Target, an F-BAR domain-containing protein from Tetraodon nigroviridis (possibly one domain of it): MKDPISTCCYNKLYQNVKRLSKAGEYFCKELMTVFQQRAELELTYAKGLQKLAGKLLRASKGMSQNSTYSAWCHMSDEMYSRADAHRSLGNAFQQEAILELRQLLDEHTKRKRPFDSAIDRTGKLVTLNWSEQLKVKKKLSGLTREHEALFNFVEGNKHICTKKEKQKMLNRLTKSA
Starting binder, a minibinder of 65 residues: MSLEELEEEMEKAFQDMFRSLARMFLGKGDGGSTKSSIKSIIKAISDFFKRIDRVFYKFEKALKE

Co-folded model of the target and the binder:
Amino acid sequence: MKDPISTCCYNKLYQNVKRLSKAGEYFCKELMTVFQQRAELELTYAKGLQKLAGKLLRASKGMSQNSTYSAWCHMSDEMYSRADAHRSLGNAFQQEAILELRQLLDEHTKRKRPFDSAIDRTGKLVTLNWSEQLKVKKKLSGLTREHEALFNFVEGNKHICTKKEKQKMLNRLTKSA
Amino acid sequence: MSLEELEEEMEKAFQDMFRSLARMFLGKGDGGSTKSSIKSIIKAISDFFKRIDRVFYKFEKALKE
């Protein structure tokens, strides 16, 4: 395997496979950027809610204890709870999801590296083998031409050649075959 | 497996990953379990890379005959 056309088809398909793999890698890296920005939004929103919850609590401390005061305290508690939830979500994007994506990319790169080396080495061997086959074909073509010339010379000069010279020419024809 | 079948498998793997992610990102969006959605997204990407690794392996095997 084989001729240059076959090798070209394998290289084209290999390049297509690499292109799609790189597209997946690029998408994964862009997704990490989206997750990082989502984490920043969630953490910023959490900070905002926490600040507002604090303001509500401080404002409600000026009220007498009644159902209105209780309602404001519950609203402040709910805002603190929501802030904690958004902080937890932001941390999940930043510290968990991005780390797992990075690990997947690292594992893919590690698994791809030996494959790239094997393909490059095999491609070089195929090219080298094809070059050697062309050299052998060139030698055989030359020997075939020599074989035909010697055969025609022997046929044309049967009555002139000595027995030893005919045997030597026949030995060359046998070797070249 | 033919080289054409390998290329089709790659395209299908990418399309399947994209379709899954689009459903998770662009669907409802009204807040179900967001941490569960993150896990699903990671799994879809993991499955994509596993399928790509399998295609690379089959391609290497085909080159060695």

F-BAR domains are helical modules best known for binding and bending membranes. The site considered here was helical throughout and drew on three stretches of the target: Tyr10 to Arg38, Ser88 to Lys112, and Pro114 to Thr122. Its middle was largely hydrophobic, with Leu13, Val17, Leu20, Phe27, Leu31, Phe35, Phe93, Ala97, Leu101, Leu104 and Phe115 all available to a binder. Polar and charged residues were interspersed, among them Asn16, Ser88, His108, Arg111, Lys112, Arg121 and Thr122.

The starting binder met this surface with two helices. Helix 1 contributed Leu3, Glu7, Met10, Phe14, Leu21 and Phe25; helix 2 supplied a longer series from Thr34 to Leu63, including Phe49, Phe56 and Phe59. Structures and outcomes alike were computed, and no effect described below has been tested at the bench. Each mutant was compared with the parent, the best design up to that point.

## Glu11→Lys

In silico, the Glu11→Lys substitution on helix 1 should not alter affinity for the target, and the parent was retained. Glu11 only grazed the target's Leu20, and Lys11 did the same. Elsewhere, the binder's Met17 gained a contact with Phe27 while Thr34 lost one with Phe93. Leu20 is nonpolar and offers no partner to either charge, which probably explains why reversing the charge mattered so little.

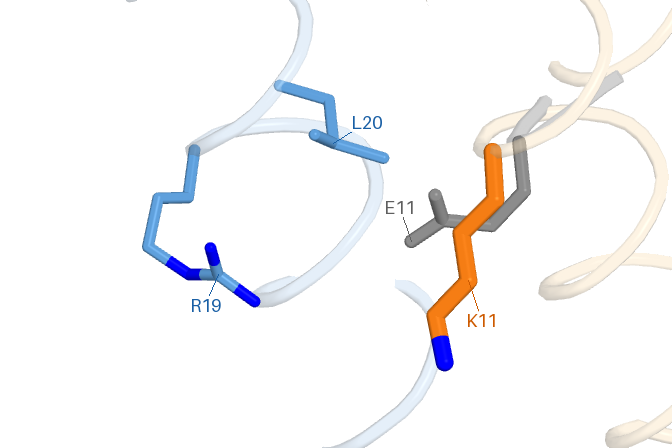
Close-up of Glu11→Lys beside the target's Arg19 and Leu20, with the old side chain in gray, the new one in orange and target residues in blue. Each close-up shows one of several predicted models, with close polar atoms joined by dashes; only those that persist from model to model count as bonds in the text.

## Phe14→Tyr

The Phe14→Tyr substitution on helix 1 likely leaves complex formation unaffected, so the parent stayed in place. Phe14 had rested against the target's Ala23; Tyr14 instead contacted Leu20. Binder residue Leu6 gained Leu13, and Ile41 lost Phe35. Tyrosine keeps the aromatic ring and adds a hydroxyl, and the retained ring may be why the change was tolerated.

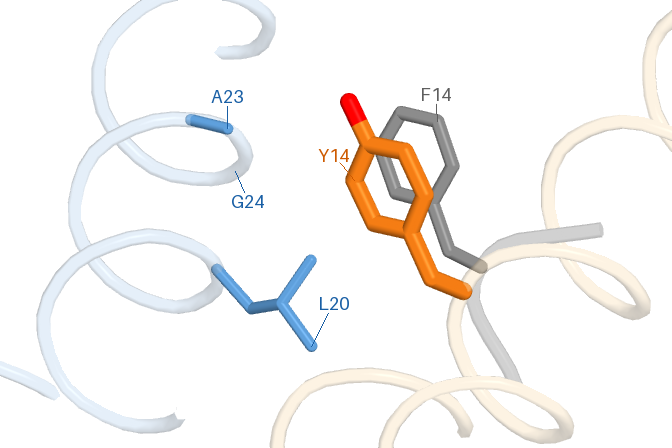
Close-up of Phe14→Tyr with the target's Leu20, Ala23 and Gly24.

## Phe49→Ala

The predicted outcome of Phe49→Ala for engagement of the target was a loss, and the parent was kept. Phe49, on helix 2, had been in contact with the target's Gly24, Cys28 and His108. Ala49 could not be placed reliably against any of them. Alanine is far smaller than phenylalanine, so the likeliest cause was the loss of hydrophobic bulk at this point.

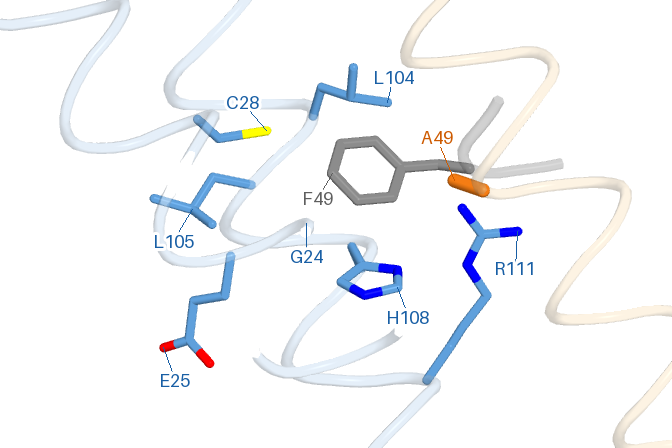
Close-up of Phe49→Ala with the target's Gly24, Glu25, Cys28, Leu104, Leu105, His108 and Arg111.

## Glu60→Val

It was through Glu60→Val that helix 2 was modified next, and the binder's predicted affinity for the target held steady; the parent did not change. Glu60 had lain against the target's Phe115 and Ala118. Val60 kept both contacts and added Ile119, while the binder's Leu3 and Leu6 gained Cys9 and Leu13 respectively. In this parent Glu60 had no polar partner on the target, so removing its charge may have cost little.

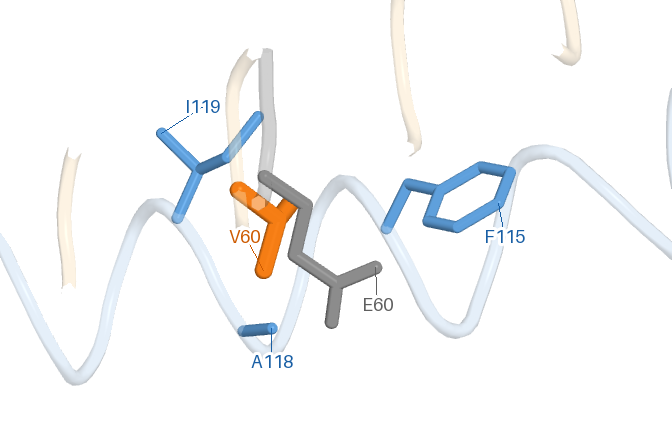
Close-up of Glu60→Val with the target's Phe115, Ala118 and Ile119.

## Val55→Pro

In silico, Val55→Pro should lower affinity for the target, and the mutant was set aside. The contacts explain little of this, since Val55 had made only marginal contact with the target's Val17, and Pro55 had no reliably placed contact at all. The more probable reason lies within the binder: proline lacks the backbone hydrogen that helices use for hydrogen bonding, and position 55 sits inside helix 2, among residues that do meet the target.

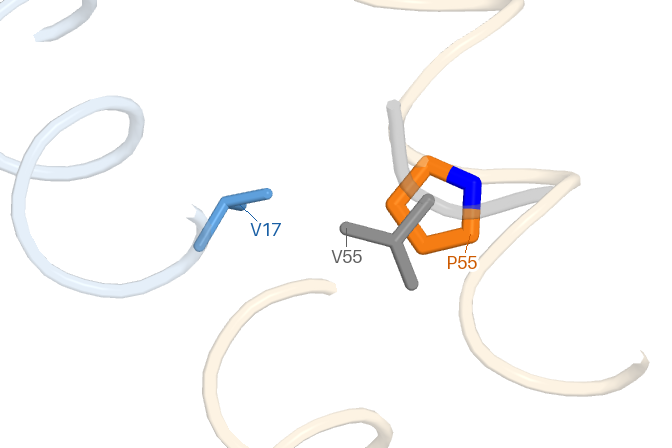
Close-up of Val55→Pro with the target's Val17.

## Phe49→Gln

Phe49→Gln, a second substitution at this position of helix 2, likely disfavors complex formation, and the parent was again retained. As before, the contacts of Phe49 with the target's Gly24, Cys28 and His108 were not replaced by any that could be modelled with confidence. Glutamine is longer than alanine but polar. What the two replacements share is the absence of a large hydrophobic ring, which is the simplest inference for both results.

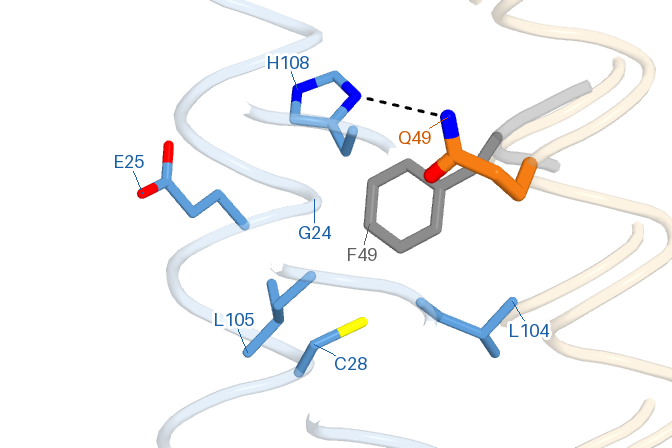
Close-up of Phe49→Gln with the target's Gly24, Glu25, Cys28, Leu104, Leu105 and His108.

## Leu63→Glu

The modelled outcome of Leu63→Glu for engagement of the target was an improvement, and this mutant became the new parent. Leu63, near the end of helix 2, had touched the target's Tyr10 and Ile119. Glu63 turned instead to Ala118 and Thr122, forming a hydrogen bond with the latter. Several contacts also shifted at a distance: the binder's Met17 and Ile45 both gained Phe27, Met24 gained Phe35, Ile41 lost Phe35, and Phe56 lost Ser21. A polar side chain probably suited this edge of the site because Thr122 could answer it.

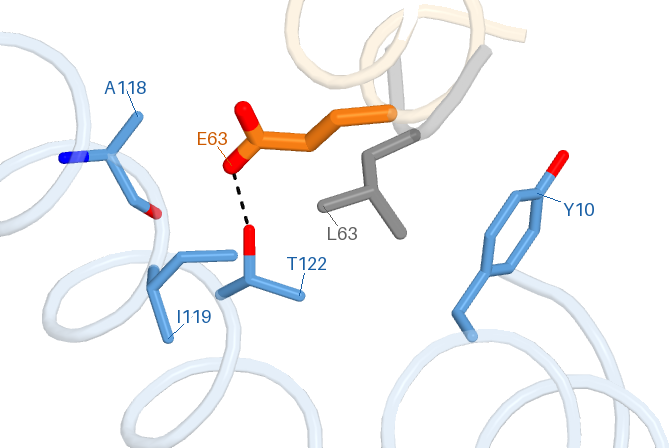
Close-up of Leu63→Glu with the target's Tyr10, Ala118, Ile119 and Thr122.

## Phe59→Tyr

It was through Phe59→Tyr that the new parent was modified, and its predicted affinity for the target rose by a large margin. The mutant was carried forward as the parent. Phe59 had contacted the target's Tyr10, Leu13 and Phe115. Tyr59 stayed on Phe115, exchanged the other two for Ala118 and Ile119, and formed a hydrogen bond with Thr122. On helix 1, Leu3 gained Tyr14 and Val17, and Leu6 gained Val17; Met10 lost Val17, Met24 lost Phe35, and Phe48 on helix 2 lost Leu20. Tyrosine combines an aromatic ring with a hydroxyl, and a place offering both hydrophobic neighbors and Thr122 plausibly rewarded the pair. How much the rearrangement on helix 1 contributed cannot be separated out.

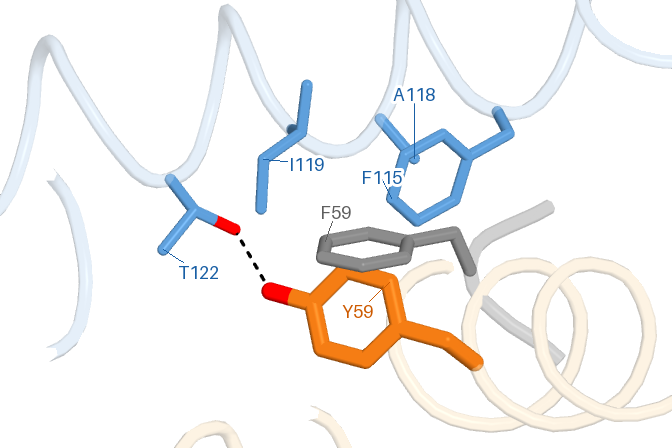
Close-up of Phe59→Tyr, the old binder laid onto the new pose, with the target's Phe115, Ala118, Ile119 and Thr122.

## Ile41→Val

In silico, the helix 2 substitution Ile41→Val should lower affinity for the target, and the parent was kept. Ile41 had been in contact with the target's Phe35; the shorter Val41 made only slight contact with Leu31. Met10, Leu21 and Met24 of the binder gained Val17, Leu31 and Phe35, whereas Leu3 lost Tyr14 and Val17 and Leu6 lost Val17. The smaller side chain probably filled the space near Phe35 less well.

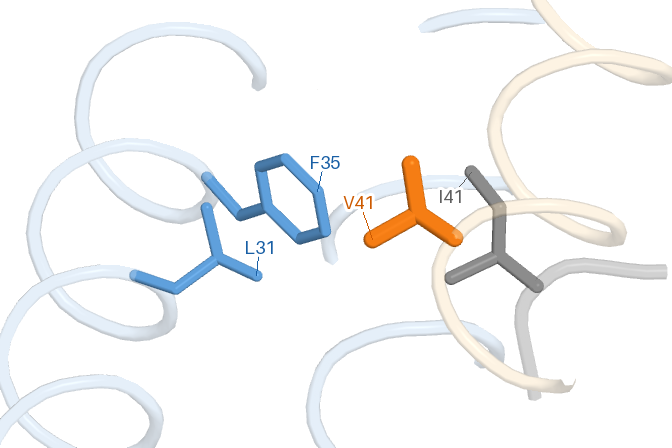
Close-up of Ile41→Val with the target's Leu31 and Phe35.

## Ile38→Leu

Ile38→Leu, one turn earlier on helix 2, likely leaves complex formation unaffected, and the parent stood. Ile38 had touched the target's Phe93. Leu38 kept that contact and added Phe35, Ala92 and Ala97, yet no gain was predicted. The two side chains are equal in size and equally nonpolar, which fits the result, although the contacts do not show why the additional ones brought no benefit.

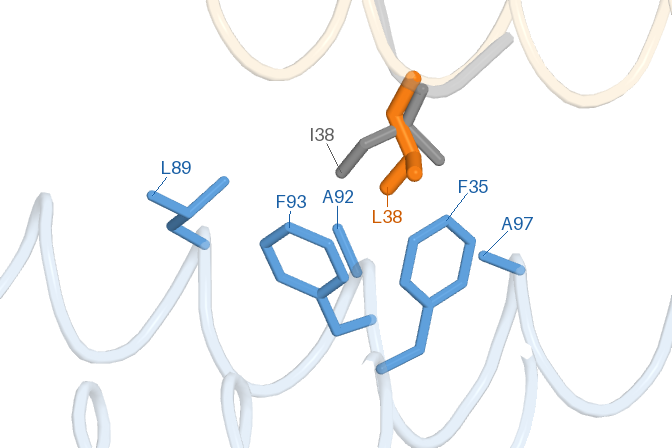
Close-up of Ile38→Leu with the target's Phe35, Leu89, Ala92, Phe93 and Ala97.

## Glu4→Gln

The predicted outcome of Glu4→Gln for engagement of the target was no change, and the parent was retained. Glu4, near the start of helix 1, had rested against the target's Leu13, and Gln4 met the same residue more lightly. The substitution removes a charge while nearly preserving size. Since leucine cannot pair with a charge, little was probably lost.

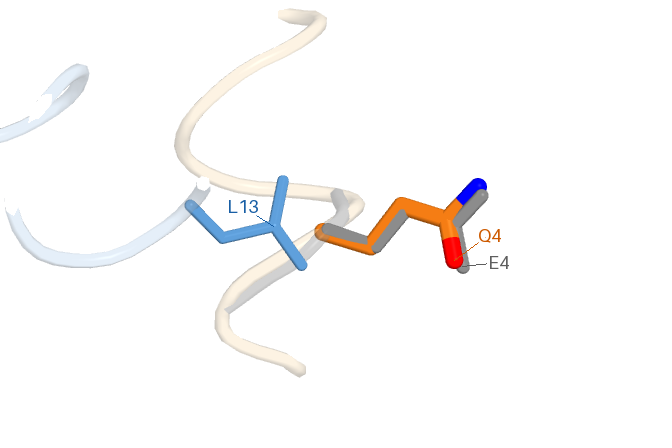
Close-up of Glu4→Gln with the target's Leu13.

## Phe56→Gln

It was through Phe56→Gln that helix 2 was modified here, and the binder's predicted affinity for the target fell steeply; the parent remained. Phe56 had bridged the target's Ser21, His108, Lys112 and Phe115, of which Gln56 kept only Phe115. Met10, Phe48 and Tyr59 of the binder gained Val17, Leu20 and Tyr10, while Leu3 lost Tyr14 and Val17 and Leu6 lost Val17. The likely cause was the replacement of a broad aromatic ring by a slimmer, polar side chain.

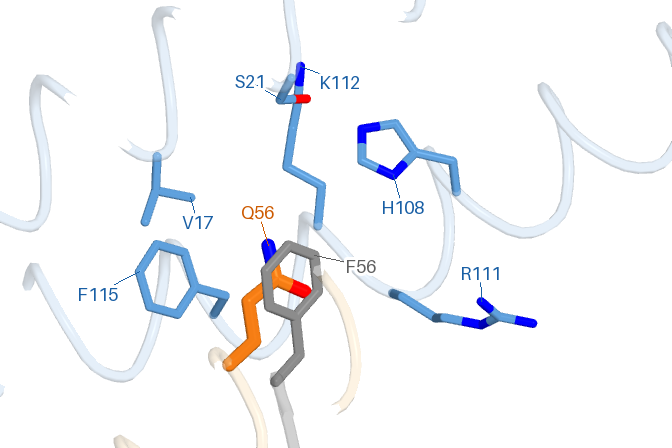
Close-up of Phe56→Gln with the target's Val17, Ser21, His108, Arg111, Lys112 and Phe115.

## Phe18→Tyr

In silico, Phe18→Tyr on helix 1 should lower affinity for the target markedly, and the parent was kept. Phe18 had lain against the target's Phe27, whereas Tyr18 held no lasting contact with the target. Met24 gained Phe35 and Phe93, and Phe25 gained Val34, but Leu3 and Leu6 lost the same contacts as in the preceding mutant. The added hydroxyl, polar and without a partner on the target, was probably unwelcome beside Phe27.

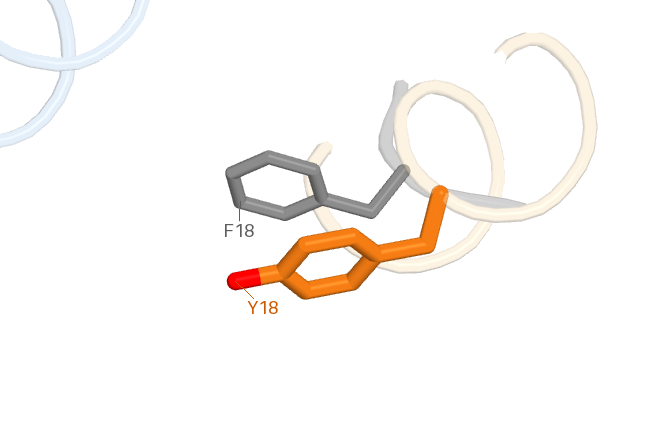
Close-up of Phe18→Tyr, the old binder laid onto the new pose, with no target residue close enough to be drawn.

## Ile42→Val

Ile42→Val on helix 2 likely leaves complex formation unaffected, and the parent did not change. Both side chains touched the same target residues, Ala97, Glu100 and Leu101. Valine is slightly smaller but equally nonpolar, and here that difference appeared to be of little consequence.

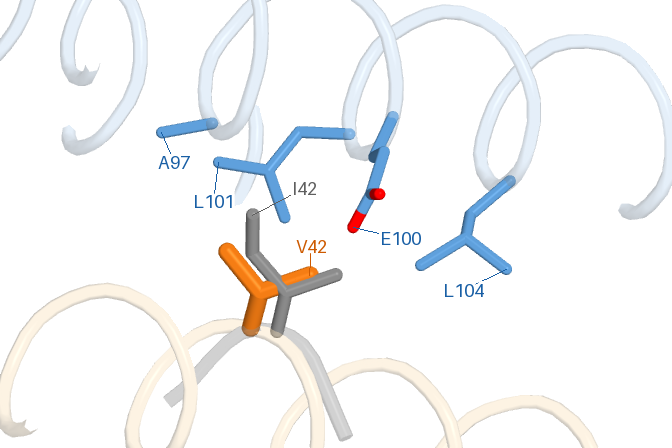
Close-up of Ile42→Val with the target's Ala97, Glu100, Leu101 and Leu104.

## Glu60→Val in the current parent

The modelled outcome of Glu60→Val for engagement of the target, now tried alongside Tyr59 and Glu63, was a large loss, and the parent was retained. In this parent, Glu60 lay against the target's Pro114 and Phe115, and its side chain formed a hydrogen bond with the backbone of Phe115. Val60 had no reliably placed contact. Valine cannot form such a bond through its side chain, which may explain why a substitution that was neutral in the starting design became costly.

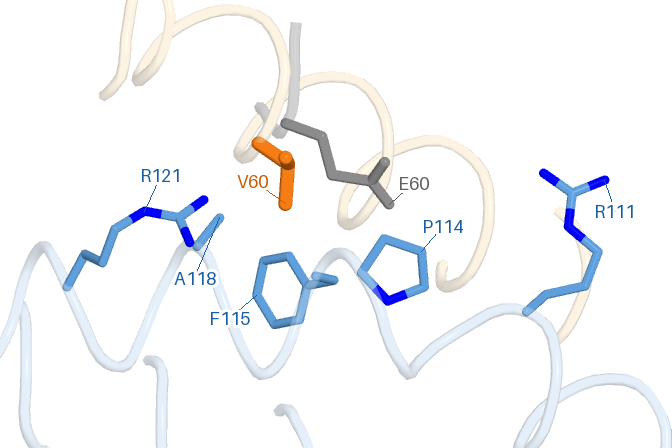
Close-up of Glu60→Val, the mutant laid onto the earlier design's pose, with the target's Arg111, Pro114, Phe115, Ala118 and Arg121.

## Lys35→Ala

It was through Lys35→Ala, near the start of helix 2, that the binder was modified, and its predicted affinity for the target held steady; the parent stood. Lys35 had formed a hydrogen bond with the target's Ser88 and had also touched Leu89 and Ala92. Ala35 kept no lasting contact. The contacts alone would have suggested a cost; perhaps this polar interaction contributed little to begin with.

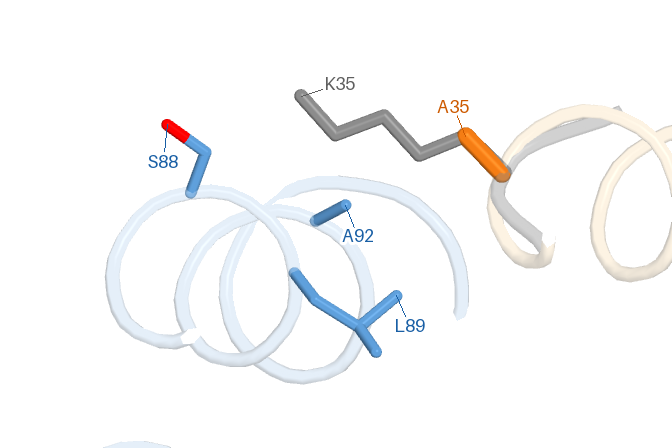
Close-up of Lys35→Ala with the target's Ser88, Leu89 and Ala92.

## Ile41→Leu

In silico, Ile41→Leu should not alter affinity for the target, and the parent was left as it was. Leu41 exchanged the contact of Ile41 with the target's Phe35 for Phe27 and Leu31. Met10 gained Val17, Met24 gained Phe35 and Phe93, and Leu3 and Leu6 lost the contacts they had also lost in the valine mutant. Those losses therefore cannot by themselves account for valine's poorer result. Leucine matches isoleucine in size, which is the likelier distinction.

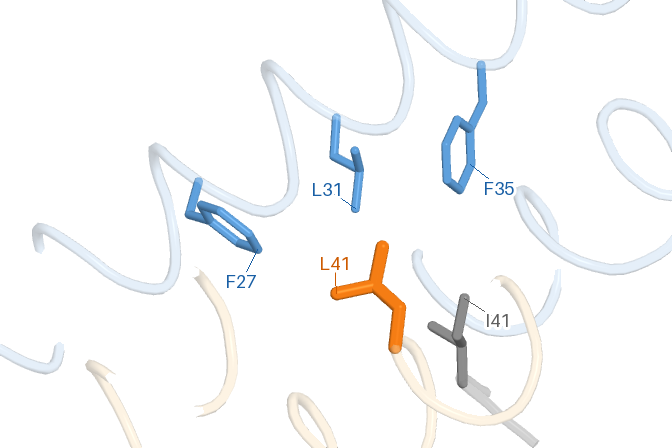
Close-up of Ile41→Leu with the target's Phe27, Leu31 and Phe35.

## The final design

The best design overall was the Leu63→Glu/Phe59→Tyr double mutant, predicted to bind far better than the starting binder. In its final model, Tyr59 kept the hydrogen bond with the target's Thr122, while Glu63 formed a salt bridge with Arg121.

Final binder: MSLEELEEEMEKAFQDMFRSLARMFLGKGDGGSTKSSIKSIIKAISDFFKRIDRVFYKYEKAEKE

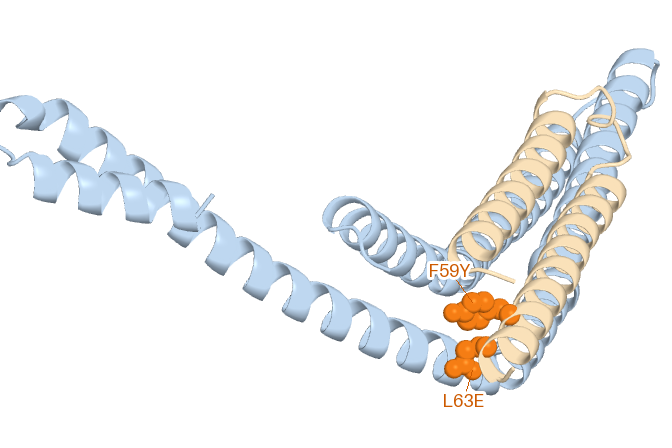
The whole final complex, with the target in pale blue, the binder in pale orange and the side chains that differ from the start as orange spheres.

## What this target wants from a binder

The predictions favor a binder whose helix 2 presents large aromatic side chains to the middle of the site. Position 49 called for phenylalanine near Gly24, Cys28 and His108, as neither alanine nor glutamine sufficed. Position 56 likewise favored phenylalanine over glutamine. On helix 1, position 18 favored phenylalanine beside Phe27 and did not accept tyrosine, although position 14 did.

Tyrosine was preferred at position 59, where Thr122 could receive its hydroxyl among hydrophobic neighbors. Glutamate was preferred over leucine at position 63, close to Thr122 and Arg121. The benefit of Tyr59 was modelled only with Glu63 already present, so its value alone remains open. Glutamate at position 60 mattered in that same context but not in the starting design.

Aliphatic positions were more forgiving. Position 41 accepted isoleucine or leucine but not the smaller valine, position 42 accepted valine, and position 38 accepted leucine. The changes tried at positions 4, 11 and 35 were also tolerated, which suggests that those side chains carry little of the predicted affinity.

The predictions advise against shrinking or polarizing the aromatic residues at positions 49 and 56, placing an unpartnered hydroxyl at position 18, and introducing proline within helix 2. They also suggest that a neutral substitution should be tested again once its neighbors have changed.